The target is the tail tube protein of an unclassified Caudoviricetes phage; proteins of this kind form the channel through which a tailed phage delivers its genome. The modelled binding site combines a helical surface with neighbouring strands and loops. The binder is a 121-residue nanobody, improved or left alone one step at a time against its parent, the best design so far. The structures, and every verdict on whether binding rises, falls or holds, come from computation rather than measurement.

Target sequence: MEKLRRIMIGEKTYPFKIDLNVLEMVQEKYGSVKAFERELFGWRYRKDAEGKQMYSSDGVPMIYIVEPAVTAVKMILPAAVMEGLQIEADEHNRQMEEITEDYILHNCNVPYMDLCVMLQEEFSRCFAAKK

Starting nanobody: EVQLVESGGGLVQPGGSLRLSCAASGSILSRFPMAWYRQAPGKGRELVAGITVRGDTEYADSVKGRFTISRDNAKNTLYLQMNSLRPEDTAVYYCAFDLGFLSDEDNPEYWGQGTLVTVSS

Structure prediction before any mutation:
Amino acid sequence: MEKLRRIMIGEKTYPFKIDLNVLEMVQEKYGSVKAFERELFGWRYRKDAEGKQMYSSDGVPMIYIVEPAVTAVKMILPAAVMEGLQIEADEHNRQMEEITEDYILHNCNVPYMDLCVMLQEEFSRCFAAKK
Amino acid sequence: EVQLVESGGGLVQPGGSLRLSCAASGSILSRFPMAWYRQAPGKGRELVAGITVRGDTEYADSVKGRFTISRDNAKNTLYLQMNSLRPEDTAVYYCAFDLGFLSDEDNPEYWGQGTLVTVSS
């Protein structure tokens, strides 16, 4: 049986998982998983005043770093937790625990940047063959 | 701007040690996983060691127990400590990070220029 990663919400830990079900929700909301990735990891393409992509002398697209977008975190955290709960419920032949998005968002005690890293790492696992 | 600069390479005898450094711009080390890669003459690029934002490390089997990846976020510097060096460790060593996992023409890998390590008697 697969052991899911867990995150503290309120006074107990909850499983969370990013899989095709969650990625479908991401694609539906953001139009592309690539656009969501930029928001979750916190970076932007650097454009000139005419809107053209700027490149380094080595031909690499220039970027700048920003904070991970709170809107991306708020979207994916509840989805991932509910997916994890559904997986565990199915595995143990039970009904999924009743929980709301608002409860998850109000009661996640993980410091924001640590939360972002946990979600970034789980997102990355969907594409594990990456260098 | 994003910048990675490796240093610390050189000529060393088998059994010797070197410490490689990678100076990284801004907050890169605290925001993205980092890695050391190497490329020996006539061979492809291979992963040597990686470190996550939270500090979890991984190593290629060929270097486990001999190499240690570490970082100092306050100095914006990634390190590779290389002990018990062997001739087969001869390669150009690169510091790298990647912006995303949907890597294609829009999400390139970011690499330094590399630093040469030569292990020979």

Numbering runs sequentially along each chain and follows no antibody scheme. At the start, the binder's CDR1 lies near target F41 and I65, CDR2 meets the helix carrying V117 and E121, and CDR3 stretches from W43 and I63 across to K34, E37 and F127.

## Step 1: R31→Q and S103→D

Applied to the parent, R31→Q with S103→D is predicted to disfavor binding. Binder R31 hydrogen-bonds to the backbone of target F41 and V66 and rests against P68 and M113, while S103 has no lasting contact. The variant yields no reliable pose. Shorter, uncharged glutamine may fail to replace arginine, but the pair cannot be separated.

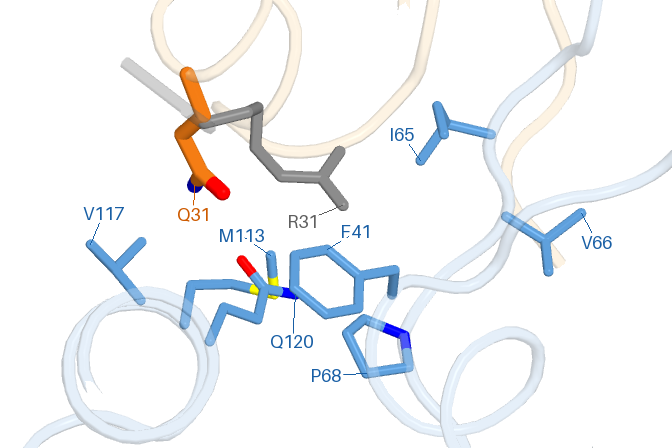
R31→Q near target F41, V66, P68 and M113, with the old side chain gray, the new one orange and target residues blue. Throughout, dashed lines are the polar contacts of just the one model drawn; some don't hold up in repeat predictions, and the text doesn't count them.

## Step 2: L102→R and E109→D

This variant is predicted to bind about as well as the parent. Binder L102 lies against target V33, K34 and F127, whereas arginine only grazes F127. Position 109 stays off the target, and binder D106 loses its packing and salt bridge with K34. The contacts do not explain why these losses cost so little. The parent is retained.

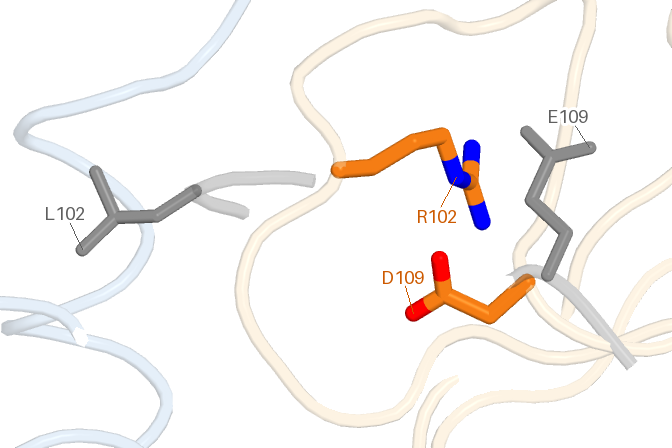
L102→R and E109→D, with the old binder laid onto the new pose and no target residue close enough to draw.

## Step 3: L102→S and S103→G

With L102→S and S103→G, the nanobody is expected to bind less strongly than the parent, and it cannot be placed with confidence. Serine gives up leucine's nonpolar bulk beside target V33 and F127, and glycine may loosen the loop. Either substitution, or their combination, could be responsible.

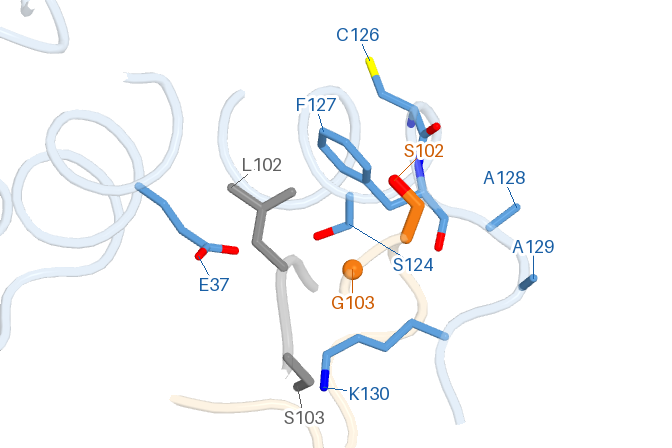
L102→S and S103→G laid onto the earlier pose, near target E37, F127 and K130.

## Step 4: L99→Y

Applied to the parent, L99→Y disfavors binding in the model. Binder L99 nestles against target W43 and I63, and the tyrosine variant has no dependable pose. Perhaps CDR3, as it stands in this parent, cannot seat the larger ring.

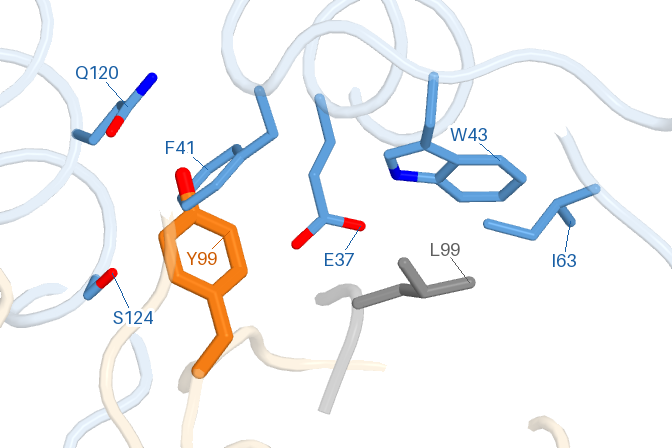
L99→Y laid onto the earlier pose, near target F41, W43 and I63.

## Step 5: R31→K and L99→M

This variant is a weaker predicted binder than the parent, with an unresolved pose. Lysine keeps the charge of binder R31 but lacks the branched guanidinium group suited to bridging target F41 and V66. Methionine is nonpolar like L99 but more flexible beside W43 and I63. Both look conservative, and neither can be blamed individually.

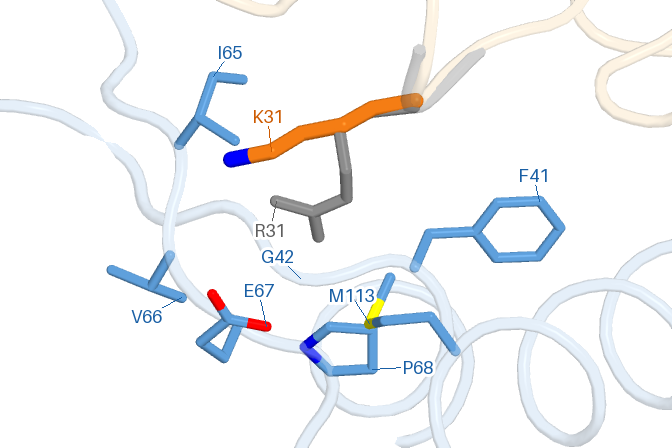
R31→K laid onto the earlier pose, near target F41, V66 and P68.

## Step 6: F32→H

The F32→H variant is computed to bind less strongly than the parent. Binder F32 sits among target F41, W43 and I65, whereas histidine gives no trustworthy pose. This hydrophobic cluster probably suits a phenyl ring better than a smaller, polar one.

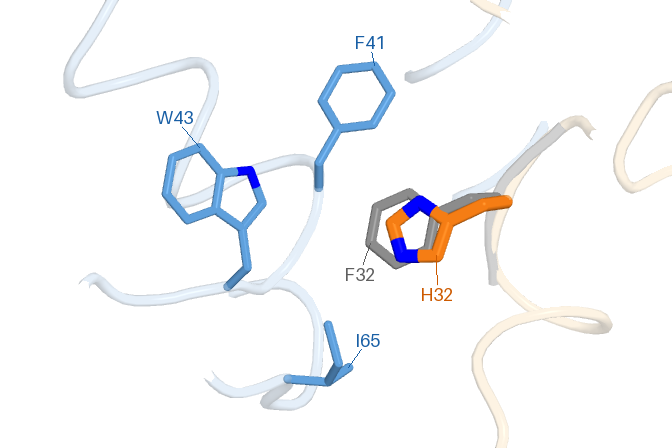
F32→H laid onto the earlier pose, beside target F41, W43 and I65.

## Step 7: G100→D and S103→E

Together, G100→D and S103→E are predicted to disfavor binding. Binder G100 only brushes target E37, S103 has no regular partner, and the variant's placement is uncertain. Added negative charge near E37 could be repulsive, or the loop may need glycine's backbone freedom.

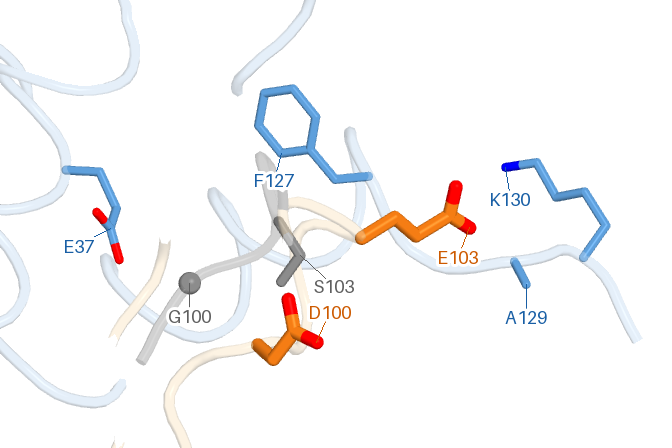
G100→D and S103→E near target E37, F127 and K130.

## Step 8: F101→Y

Set against the parent, the F101→Y variant is a weaker predicted binder. Binder F101 presses against target S124 and F127 while its backbone hydrogen-bonds to E37. Tyrosine leaves no convincing pose, which suggests that the added hydroxyl is hard to accommodate here.

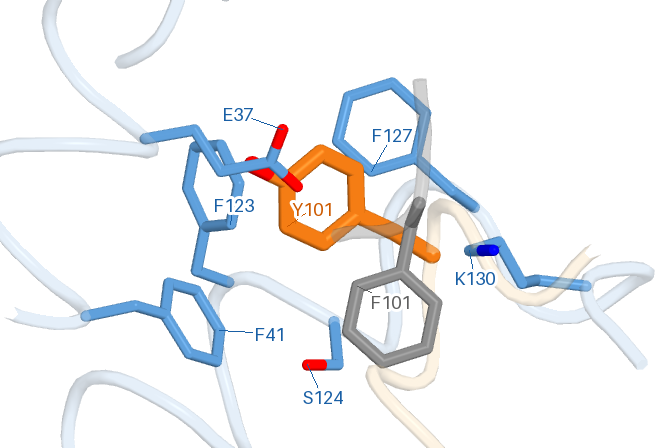
F101→Y laid onto the earlier pose, near target E37, F41, S124 and F127.

## Step 9: D106→Y

The D106→Y variant is expected to bind about as strongly as the parent. Binder D106 forms a salt bridge with target K34 and a backbone hydrogen bond to Y45; tyrosine merely skims Y45, Y55 and P61. Binder L102 gains packing and a backbone hydrogen bond with E37, which may compensate. As in step 2, the salt bridge looks dispensable. The starting design remains the parent.

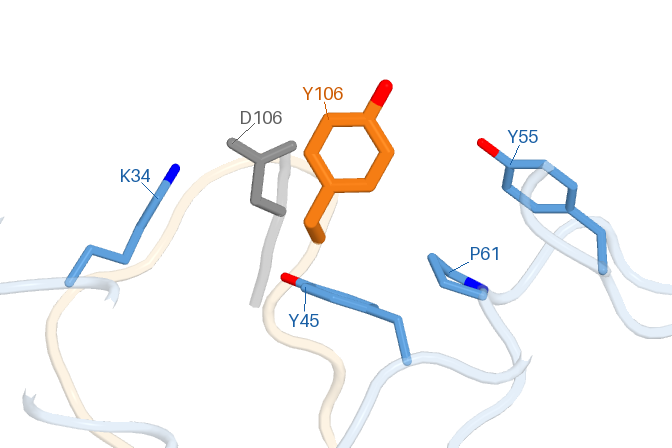
D106→Y near target K34, Y45, Y55 and P61.

## Step 10: L99→E and G100→D

Applied to the parent, this pair disfavors predicted binding and produces no settled pose. Glutamate puts a charge where binder L99 meets the nonpolar W43 and I63 of the target, and aspartate again adds an acid near E37. Both are plausible liabilities.

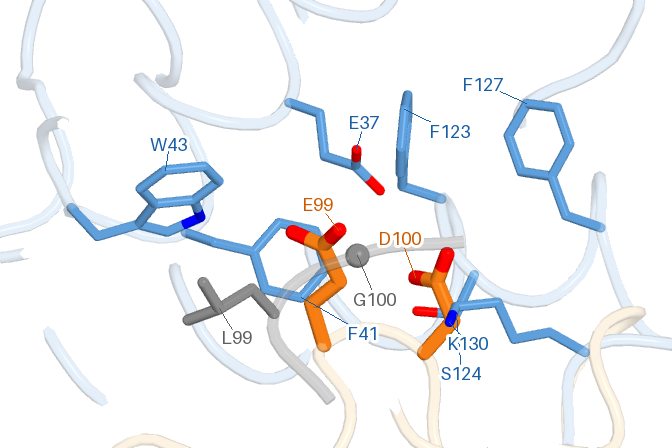
L99→E and G100→D laid onto the earlier pose, near target E37, F41 and W43.

## Step 11: D98→R

The D98→R variant is a stronger predicted binder than the parent. Neither residue at binder position 98 holds a stable target contact. Elsewhere, L102 gains packing against target E37, while F32 loses F41 and F101 loses F127. These shifts do not explain the gain; the charge reversal may reshape CDR3 or better suit an acidic target. R98 is carried forward.

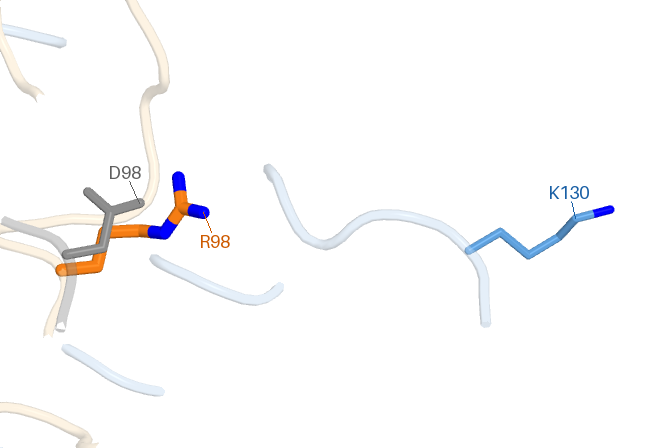
D98→R, shown with target K130.

## Step 12: N107→M

With N107→M, the nanobody is computed to bind less strongly than the parent. In the current parent, binder N107 leans on target W43. Methionine makes no persistent contact, and binder D106 loses its backbone hydrogen bond to Y45. The compact, polar asparagine may help position this stretch of CDR3.

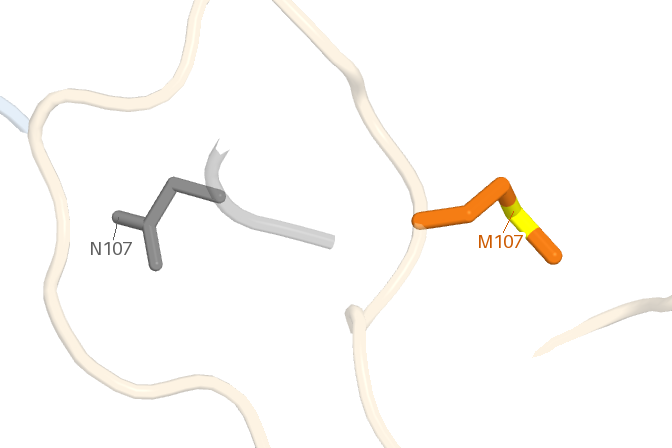
N107→M, with the old binder laid onto the new pose and no target residue close enough to draw.

## Step 13: L102→S and P108→Y

Applied to the parent, L102→S with P108→Y is predicted to favor binding. Binder S102 gives up leucine's contacts with target V33 and K34, keeps the backbone hydrogen bond to E37 and adds one from its hydroxyl, while touching F123 and F127. Y108, like the proline, rests on P61. Binder F32 regains F41, F101 regains F127 and N107 hydrogen-bonds to K34, although D106 loses its bond to Y45.

Neither substitution can take sole credit. Serine also appeared in step 3, with G103 and without R98 or Y108, so its value may depend on its neighbours. Both substitutions enter the parent.

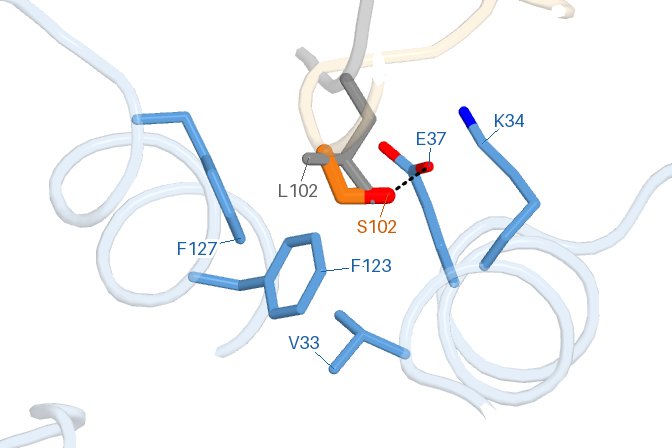
L102→S among target V33, K34, E37, F123 and F127.

## Step 14: L99→Y

Set against the parent, the L99→Y variant is a stronger predicted binder. Binder Y99 keeps leucine's contacts with target W43 and I63, reaches V60, bonds through its backbone to W43 and hydrogen-bonds to the backbone of P61. Binder Y108 now lies against W43 and Y45 and hydrogen-bonds to Y45. Binder Y110 loses its own bond to P61, and N107 its bond to K34.

The same substitution lowered predicted binding in step 4. The parent has since acquired R98, S102 and Y108, which presumably let the loop seat the ring. A rejected substitution can deserve another test once its surroundings change. Y99 is kept.

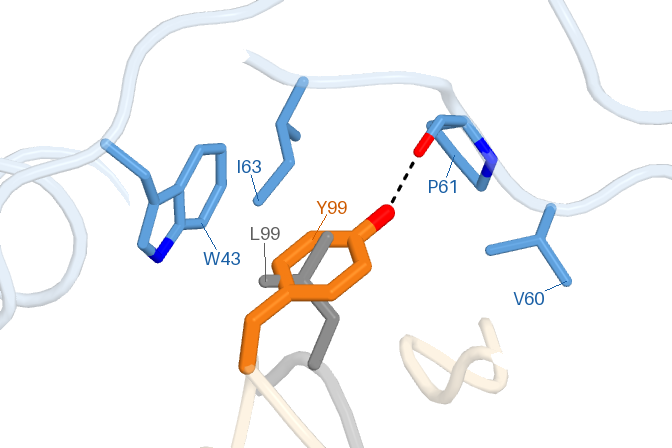
L99→Y beside target W43, V60, P61 and I63.

## Step 15: R54→W and F101→Y

This variant is predicted to bind far less strongly than the parent. Binder W54 spreads over target D114, V117, M118 and E121. It removes arginine's close approach to the like-charged R5, but also its salt bridge with E121. Y101 keeps the backbone bond to E37 but lies against E37 and F127 instead of F41 and S124. Binder F32 loses W43, while E1 gains a salt bridge with R46. Tyrosine at 101 was unfavorable alone in step 8, so the loss cannot be assigned to tryptophan. The parent stands.

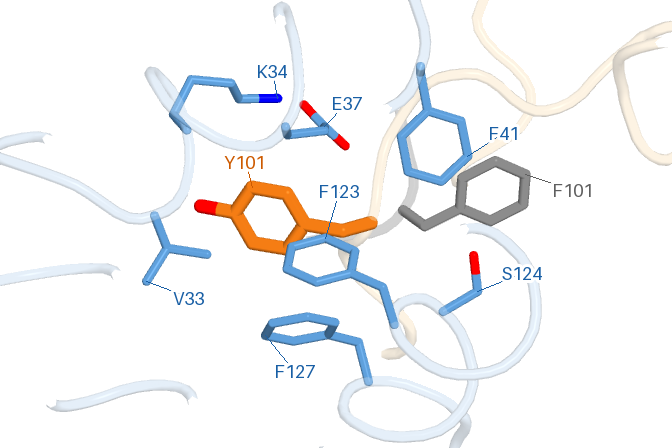
F101→Y near target E37, F41, S124 and F127.

## What the target wants

The best design comes from step 14 and carries D98→R, L99→Y, L102→S and P108→Y, all in CDR3. It has a confidently modelled interface and is predicted to bind far better than the start.

Final nanobody: EVQLVESGGGLVQPGGSLRLSCAASGSILSRFPMAWYRQAPGKGRELVAGITVRGDTEYADSVKGRFTISRDNAKNTLYLQMNSLRPEDTAVYYCAFRYGFSSDEDNYEYWGQGTLVTVSS

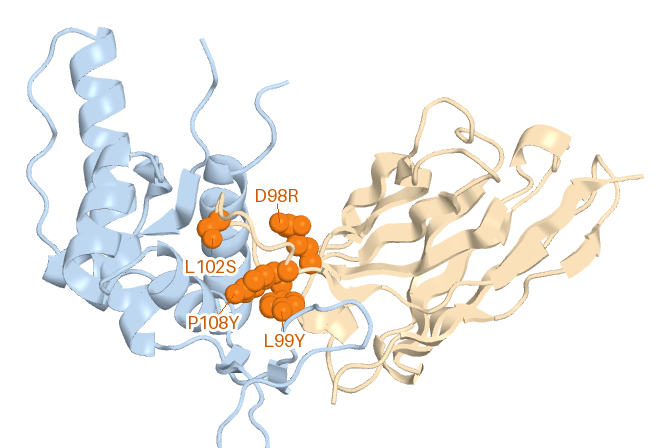
The final complex, with the target pale blue, the binder pale orange and side chains that differ from the start as orange spheres.

The predictions favor aromatic cover for the target's hydrophobic strands: binder F32 against F41, W43 and I65, and Y99, Y108 and Y110 around W43, Y45, V60, P61 and I63, where they also supply hydrogen bonds. Y99 is favored only in the remodelled CDR3. At the helices, the preferred design has phenylalanine at binder 101 and a small hydroxyl at 102, both hydrogen-bonding through their backbones to target E37. Arginine at 98 helps without a lasting contact.

Binder R31, bonded to the target backbone, and R54, paired with E121 beside V53 on V117, are worth keeping, though neither was replaced alone. The predictions argue against histidine at 32, tyrosine at 101 and methionine at 107 and, less certainly because they were only tried in pairs, against acidic residues at 99, 100 and 103.